Target, the arabinose operon regulatory protein from Mycoplasmatota (possibly a single domain): MNIKSHTNKTEQIIQNAVKYINSNYSDLNVSLESVSDYLNISVSYLSMLFSKNQKISFNKYLVKVRMEKAKELLKFTKDKVINISRLVGYNEVYYFSHSFKKYTGVSPKEFRANV

Starting binder, an antibody Fv: VH: QVQLVQSGAEVKKPGSSVKVSCKASGGTFSRYGIGWVRQAPGQGLEWVGSVTPTYGITNYARKFQGRVTITADKSSNIAYMELTSLRFEDTAVYYCARVHVWPDPGTGRVTLLGIDVWGQGTTVTVSS VL: QSALTQPPSASGSPGQSVTISCTGTYNDVGKLEYLSWYQQHAGKVPKLMIFEGEPFDSGVPDRFSGSKSGNTASLTVSGLQAEDEADYYCSSDDKSLNIIVFGGGTKLTVL

Modelled complex:
């Protein structure tokens, strides 16, 4: 009974973390620190719970959410790449382009041209 | 809003040295590289080298290795390029540049993504 | 000699389109990684115009565009205007040498 209650609370913390990321990925300030503050838990505890529950790190999950949204915007809009980078939470187009290329294998412009 | 302001023009004799400064204002150097690019009269742009202060990493074009030293003072946001054993062909405008970099964990190197801010240039004339 | 090859000159009349090529033939330069285009008016400092084929910011007119295919990148200036007369340089990251390589430059003349 207490084990199930503790497990449910742990799962709820991670569900709330995931929900927060999915709703706020466009904010460049989203981090382990900001989400841990939001959930009122330590950074170390959130990091450990997140990796254990989601099977990937917090940072990898955040990059995944941002890059998948970037692919959508590149495919379905004519927005400039610099604007898309800001819409998905990157302050500088250089880092966005580098991260996108690592994630997809091609530049944002090449991705758009081939979809 | 970052601006790069360089030291004034220099006239030097062959065999001497020059040290050019570059001060950043309106931002931090700590996550960027500071690069140096030169342009001889009527010629194109040529990479000299860079320093990435956060990681203590320098890179120099092969042509300048052994004659150039690029340094930065993280606390003052000032970078320096010193070129020794000056030759007539070193006559050029020397630009400092803010370089976007990406650290490469495990190799001690950085990927050079590109230049978004240029200094006003410092003319170095090597003349007898 | 630069490992990024550009034609030394290009020209066009107002309202026309001009394309400037940049070809990488050596080592990692042939990949054209982080390919950029800089504009330099006479007596002025270079200005970043195109990064990875797109105008770098809102200050760059949409008539400037970039593309690449294989080991060749292209800068296209459409609706050519008198103020476009300048020198244009491509650049790429050479990962093996850990430097930025510039093309030799192209002088664009507006006729």
């Amino acid at each position: 009974m207490n084990i199930k209650s503790h497990t449910n609370k742990t799962e709820q913390i991670i569900q709330n973390a995931v929900k927060y990321i999915n709703s706020n990925y466009s904010d460049l300030n989203v981090s382990l620190e900001s989400v841990s503050d939001y959930l009122n838990i330590s950074v170390s505890y959130l990091s450990m719970l997140f990796s254990k529950n989601q099977k990937i790190s917090f940072n990898k999950y955040l990059v995944k959410v941002r890059m998948e949204k970037a692919k959508e915007l590149l495919k379905f809009t004519k927005d400039k790449v610099i604007n898309i980078s800001r819409l998905v939470g990157y302050n500088e187009v250089y880092y966005f382009s580098h991260s996108f290329k690592k994630y997809t294998g091609v530049s944002p412009k090449e991705f758009r041209a081939n979809v | 809003q970052v601006q790069l302001v360089q030291s004034g023009a220099e006239v030097k004799k062959p065999g001497s040295s020059v040290k050019v400064s570059c001060k950043a204002s309106g931002g931090t150097f700590s996550r960027y590289g500071i690069g140096w690019v030169r342009q001889a009269p009527g010629q194109g742009l040529e990479w000299v080298g860079s320093v990435t202060p956060t990681y203590g990493i320098t890179n120099y074009a092969r042509k300048f290795q052994g004659r150039v030293t690029i340094t930065a003072d993280k606390s003052s946001n000032i970078a320096y390029m010193e070129l020794t054993s000056l030759r007539f062909e070193d006559t050029a405008v020397y630009y400092c540049a803010r370089v976007h970099v990406w650290p490469d964990p495990g190799t001690g190197r950085v990927t050079l993504l590109g230049i978004d801010v240029w200094g006003q240039g410092t003319t170095v004339t090597v003349s007898s | 000699q630069s490992a990024l090859t550009q034609p030394p000159s290009a020209s066009g009349s107002p309202g026309q389109s001009v394309t400037i090529s940049c070809t990488g033939t050596y080592n990692d330069v042939g990949k054209l990684e982080y390919l950029s285009w800089y504009q330099q008016h006479a007596g002025k400092v270079p200005k970043l115009m195109i990064f990875e084929g797109e105008p770098f910011d809102s200050g760059v007119p949409d008539r400037f565009s970039g593309s690449k295919s294989g080991n060749t990148a292209s800068l296209t200036v459409s609706g050519l205007q008198a103020e476009d007369e300048a020198d244009y340089y491509c650049s790429s990251d050479d990962k093996s040498l850990n430097i930025i390589v510039f093309g030799g430059g192209t002088k664009l003349t507006v006729l």

The target site is mostly helical, running from Glu92 to Lys101 and flanked by residues 80–82 and 107–112. Binder residues are marked HC (heavy chain) or LC (light chain) and numbered sequentially along each chain; unmarked residues are the target's. All structures and binding effects here are model predictions, not experimental findings.

## Trial 1: HC 32

Q: The starting design has no reliable pose, so the contacts of HC Tyr32 (CDR-H1) are unknown. What does HC Tyr32Ile do to the interaction?

A: It tightens the predicted interaction and becomes the incumbent. Isoleucine only grazes Tyr95, so removing the bulky ring may matter more than any new contact.

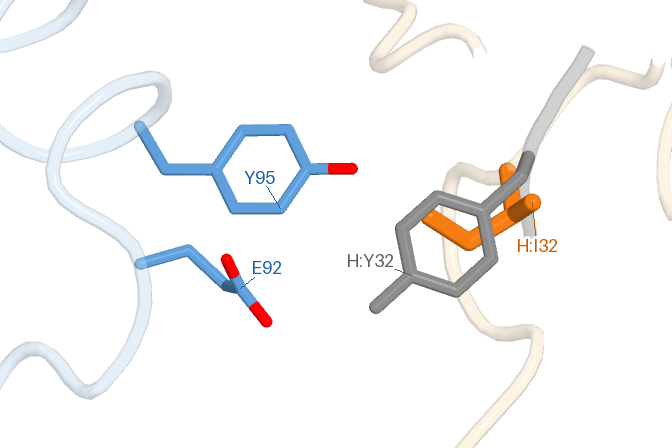
HC Tyr32Ile near Glu92 and Tyr95, with the old side chain gray, the new one orange and target residues blue. These views use one predicted model apiece and draw its polar contacts as dashes; some don't hold up in repeat predictions, and the text doesn't count them.

## Trial 2: HC 29

Q: HC Phe29 (CDR-H1) makes no consistent target contact. Does HC Phe29Ser retain, exceed or fall short of the incumbent's binding?

A: It is predicted to exceed it, and is kept. Serine makes no consistent contact either, and LC Glu54 leaves Lys109. The contacts do not explain the gain.

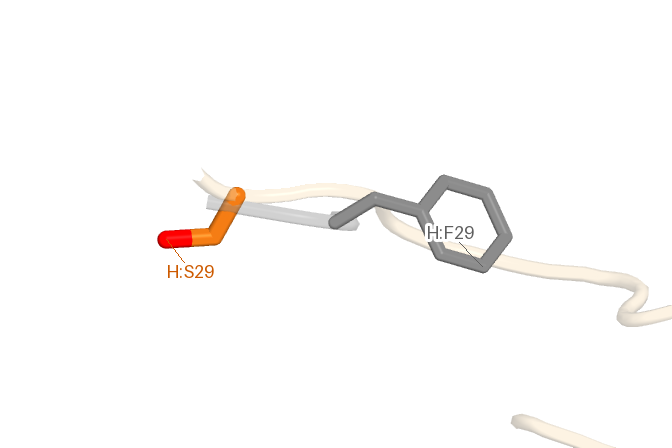
HC Phe29Ser, with no target residue close enough to draw.

## Trial 3: HC 32 and 115

Q: HC Ile32 now has no stable contact, and HC Ile115 (CDR-H3) brushes Tyr94. How would HC Ile32Tyr + HC Ile115Met change engagement?

A: Modelled engagement weakens greatly, leaving no reliable pose. Trial 1 makes the restored tyrosine a suspect, though methionine may contribute.

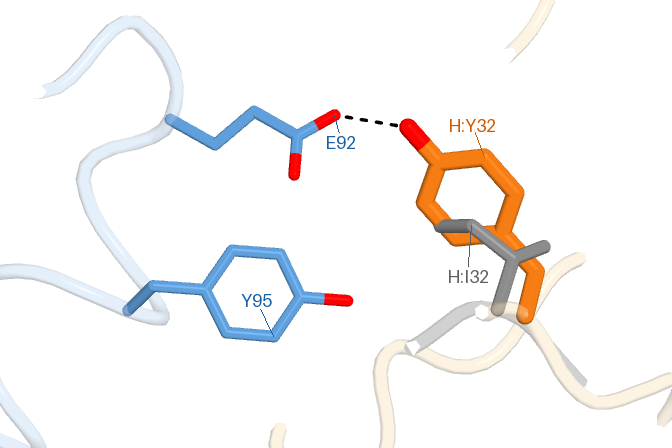
HC Ile32Tyr near Glu92 and Tyr95.

## Trial 4: LC 33 and 51

Q: LC Glu33 (CDR-L1) forms a salt bridge with Lys101, and framework LC Phe51 packs against Val93, Tyr94 and Ser97. What does LC Glu33Asp + LC Phe51Met do?

A: It loosens the predicted interaction. Aspartate keeps the bridge, but methionine misses Ser97, and other contacts shift. Losing the flat ring is a plausible cause, though it is not tested alone.

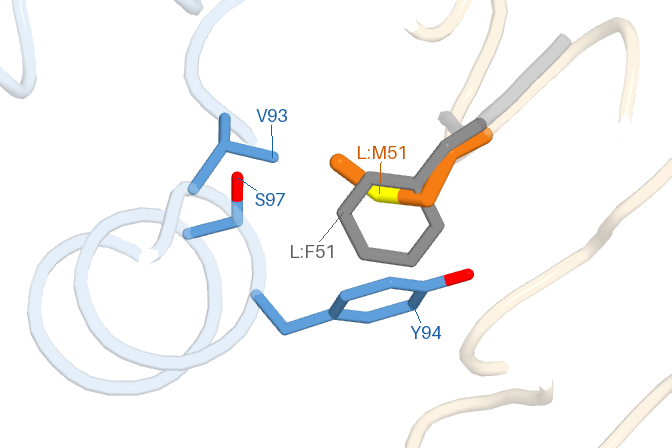
LC Phe51Met beside Val93, Tyr94 and Ser97.

## Trial 5: HC 113

Q: HC Leu113 (CDR-H3) lies against Tyr94 and His98. How does HC Leu113Phe compare with the incumbent?

A: Its computed binding falls short. The ring adds Tyr95, and LC Glu54 bridges to Lys109, but HC Asp116 loses Tyr94 and LC Phe51 loses Val93. The extra bulk probably displaces neighbouring contacts.

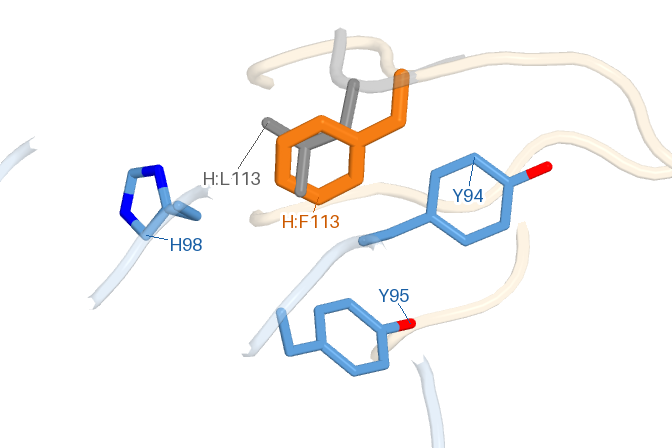
HC Leu113Phe beside Tyr94, Tyr95 and His98.

## Trial 6: HC 100 and LC 56

Q: HC His100 (CDR-H3) touches Glu92 and Tyr94, while LC Phe56 (CDR-L2) touches Val93 and Tyr94. How would HC His100Tyr + LC Phe56Leu change engagement?

A: It strengthens predicted engagement, giving a new incumbent. Tyrosine adds a hydrogen bond to Glu92 and packing against Tyr95, while leucine adds Ile82. An unfavorable approach of HC Asp116 to the like-charged Glu92 also disappears. Either mutation could be responsible.

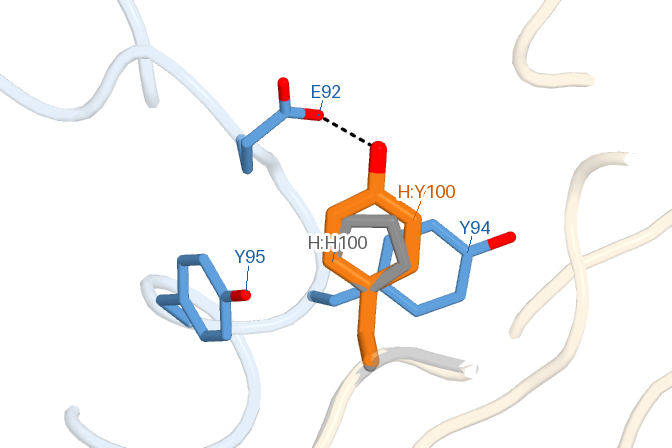
HC His100Tyr beside Glu92, Tyr94 and Tyr95.

## Trial 7: HC 100 and 102

Q: HC Tyr100 holds Glu92, Tyr94 and Tyr95, and HC Trp102 (CDR-H3) rests on Tyr95 and His98. What does HC Tyr100Pro + HC Trp102Gln do?

A: It loosens the modelled interaction severely, and no dependable pose emerges. Two aromatic rings go at once, and proline may also distort the loop.

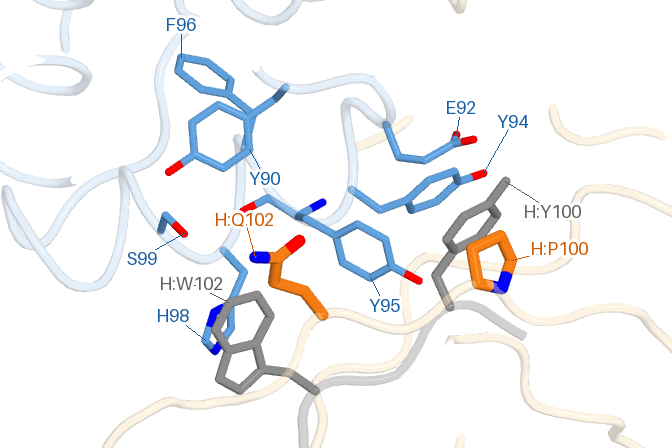
HC Tyr100Pro + HC Trp102Gln laid onto the earlier pose, near Glu92, Tyr94, Tyr95 and His98.

## Trial 8: LC 53

Q: LC Gly53 (CDR-L2) makes a backbone hydrogen bond to Lys109. Does LC Gly53Lys retain, exceed or fall short of the incumbent's binding?

A: It is predicted to fall far short, with no convincing pose. A side chain may crowd this spot or strain the backbone, and Lys109 could repel the added positive charge.

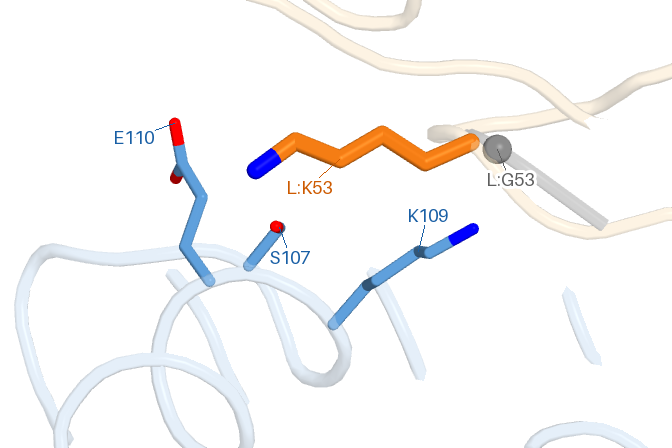
LC Gly53Lys laid onto the earlier pose, near Ser107, Lys109 and Glu110.

## Trial 9: LC 51 and 56

Q: LC Phe51 now contacts Tyr94 and Ser97, and LC Leu56 covers Ile82, Val93 and Tyr94. How would LC Phe51Ile + LC Leu56Pro change engagement?

A: Computed engagement weakens sharply. Isoleucine keeps only Tyr94, proline just skims Ile82, and LC Glu54 loses its hydrogen bond to the Val81 backbone. The pair probably leaves this hydrophobic patch poorly covered.

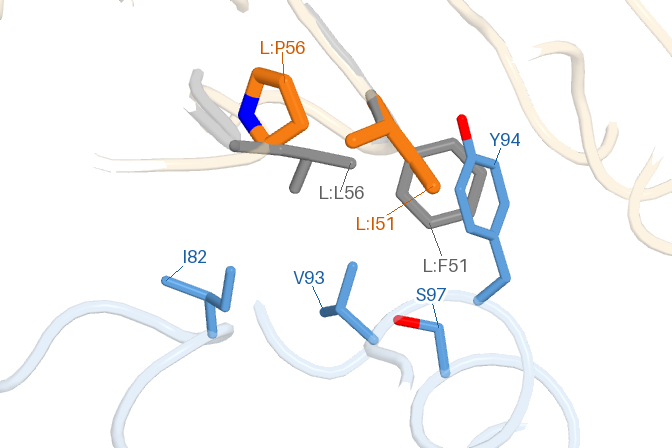
LC Phe51Ile + LC Leu56Pro near Ile82, Val93, Tyr94 and Ser97.

## Trial 10: HC 32 and 100

Q: HC Ile32 grazes Tyr95, while HC Tyr100 hydrogen-bonds to Glu92 and packs against it, Tyr94 and Tyr95. What does HC Ile32Tyr + HC Tyr100His do?

A: It greatly loosens the predicted interaction. HC Tyr32 takes over the bond to Glu92, histidine keeps only Tyr94, and HC Arg31 and HC Leu113 lose contacts with Tyr95. Glu92 seems better reached from HC 100, although the two reversions are not separated here.

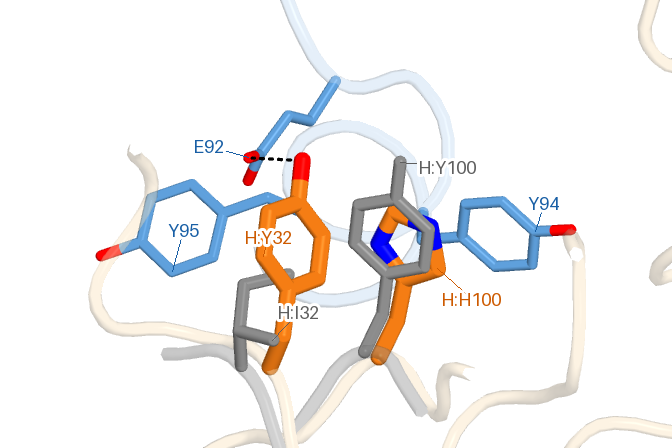
HC Ile32Tyr + HC Tyr100His near Glu92, Tyr94 and Tyr95.

## Trial 11: LC 56

Q: LC Leu56 spans Ile82, Val93 and Tyr94. How does LC Leu56Val compare with the incumbent?

A: It roughly retains the predicted binding, and the incumbent stays. Valine reaches only Tyr94, and LC Glu54 trades its Val81 bond for a salt bridge with Lys109. LC Leu48 also gains Tyr94 as HC Asp116 loses it. The gains may offset the losses.

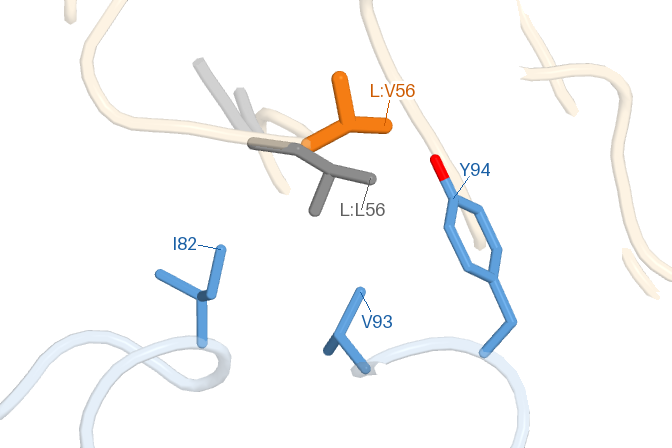
LC Leu56Val near Ile82, Val93 and Tyr94.

## Trial 12: HC 102

Q: HC Trp102 packs against Tyr95 and His98. How would HC Trp102Gly change engagement?

A: Modelled engagement weakens drastically, and the pose becomes unreliable. This single mutation suggests that the broad indole ring is an anchor, though glycine may also make the loop floppier.

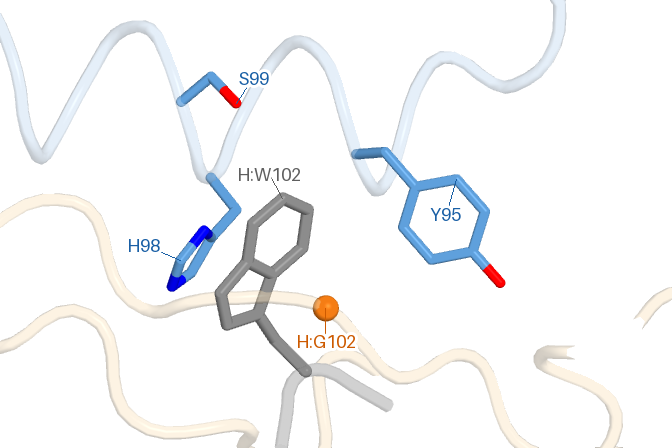
HC Trp102Gly laid onto the earlier pose, near Tyr95, His98 and Ser99.

## Trial 13: LC 54

Q: LC Glu54 (CDR-L2) touches Val81 and hydrogen-bonds to its backbone. What does LC Glu54Val do?

A: It loosens the predicted interaction. Valine packs against Val81 and Lys109, but its side chain cannot hydrogen-bond. Losing a negative charge beside this basic patch probably costs something too.

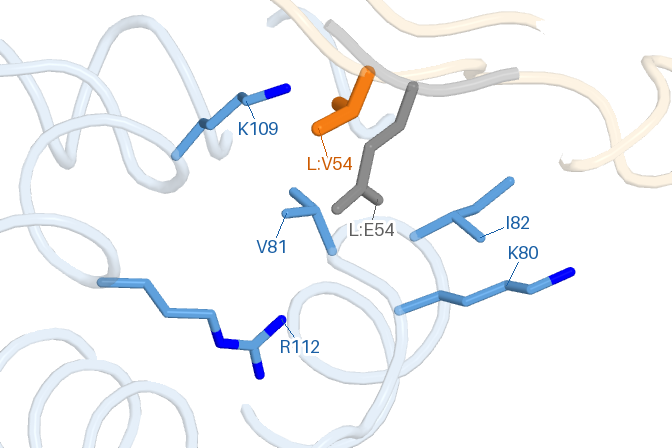
LC Glu54Val near Lys80, Val81, Ile82, Lys109 and Arg112.

## Trial 14: HC 114 and LC 53

Q: HC Gly114 (CDR-H3) lightly touches Tyr94, and LC Gly53 bonds to Lys109. Does HC Gly114Asn + LC Gly53Asp retain, exceed or fall short of the incumbent's binding?

A: It falls far short in the prediction, with no trustworthy pose. Both charges tried at LC 53 fare badly, hinting at a need for glycine, but the asparagine could also be responsible here.

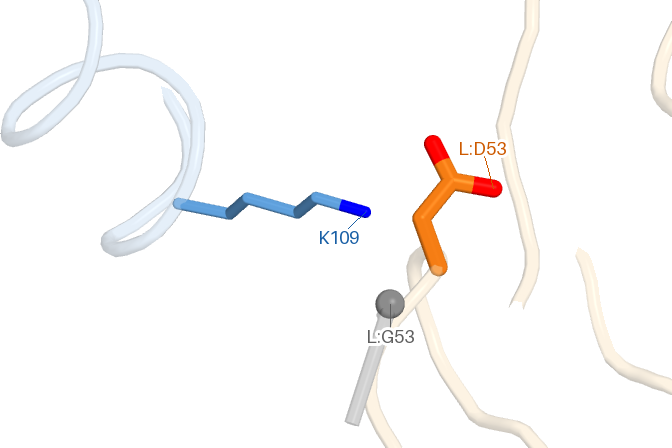
LC Gly53Asp near Lys109.

## Trial 15: LC 33 and 35

Q: LC Glu33 pairs with Lys101, while LC Leu35 (CDR-L1) has no consistent target contact. How would LC Glu33Asp + LC Leu35Val change engagement?

A: It strengthens predicted engagement and is kept. Aspartate preserves the salt bridge, and valine has no regular contact, so the contacts leave the gain unexplained. Aspartate is evidently tolerated, which points toward methionine as the problem in trial 4.

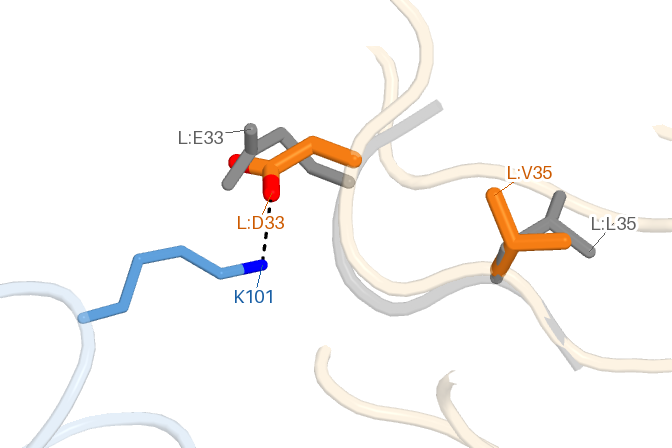
LC Glu33Asp + LC Leu35Val near Lys101.

## The final design

The best design carries HC Phe29Ser + HC Tyr32Ile + HC His100Tyr + LC Glu33Asp + LC Leu35Val + LC Phe56Leu. It has a confident modelled interface and is predicted to bind far better than the start.

Final sequence: VH: QVQLVQSGAEVKKPGSSVKVSCKASGGTSSRIGIGWVRQAPGQGLEWVGSVTPTYGITNYARKFQGRVTITADKSSNIAYMELTSLRFEDTAVYYCARVYVWPDPGTGRVTLLGIDVWGQGTTVTVSS VL: QSALTQPPSASGSPGQSVTISCTGTYNDVGKLDYVSWYQQHAGKVPKLMIFEGEPLDSGVPDRFSGSKSGNTASLTVSGLQAEDEADYYCSSDDKSLNIIVFGGGTKLTVL

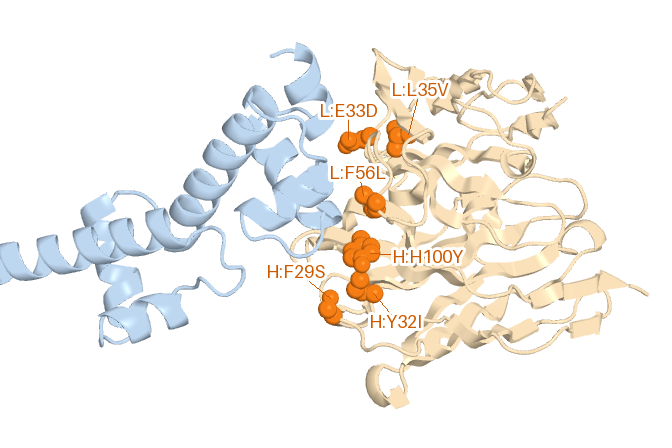
The final complex, with the target pale blue, the binder pale orange and the mutated side chains as orange spheres.

## What this target wants

The predictions favor aromatic and hydrophobic cover over Tyr94, Tyr95 and His98. HC Tyr100, which also hydrogen-bonds to Glu92, provides it along with HC Trp102, HC Leu113 and LC Phe51. Leucine or valine serves at LC 56.

Around this core, they favor acidic partners for the lysines: LC Asp33 and LC Glu52 for Lys101, and LC Asp62 for Lys80. LC Glu54 supplies a hydrogen bond to the Val81 backbone, and LC Gly53 one to Lys109.

They argue against tyrosine at HC 32, phenylalanine at HC 113, valine at LC 54, replacing LC Gly53, and stripping the rings from CDR-H3 or, less certainly, LC 51.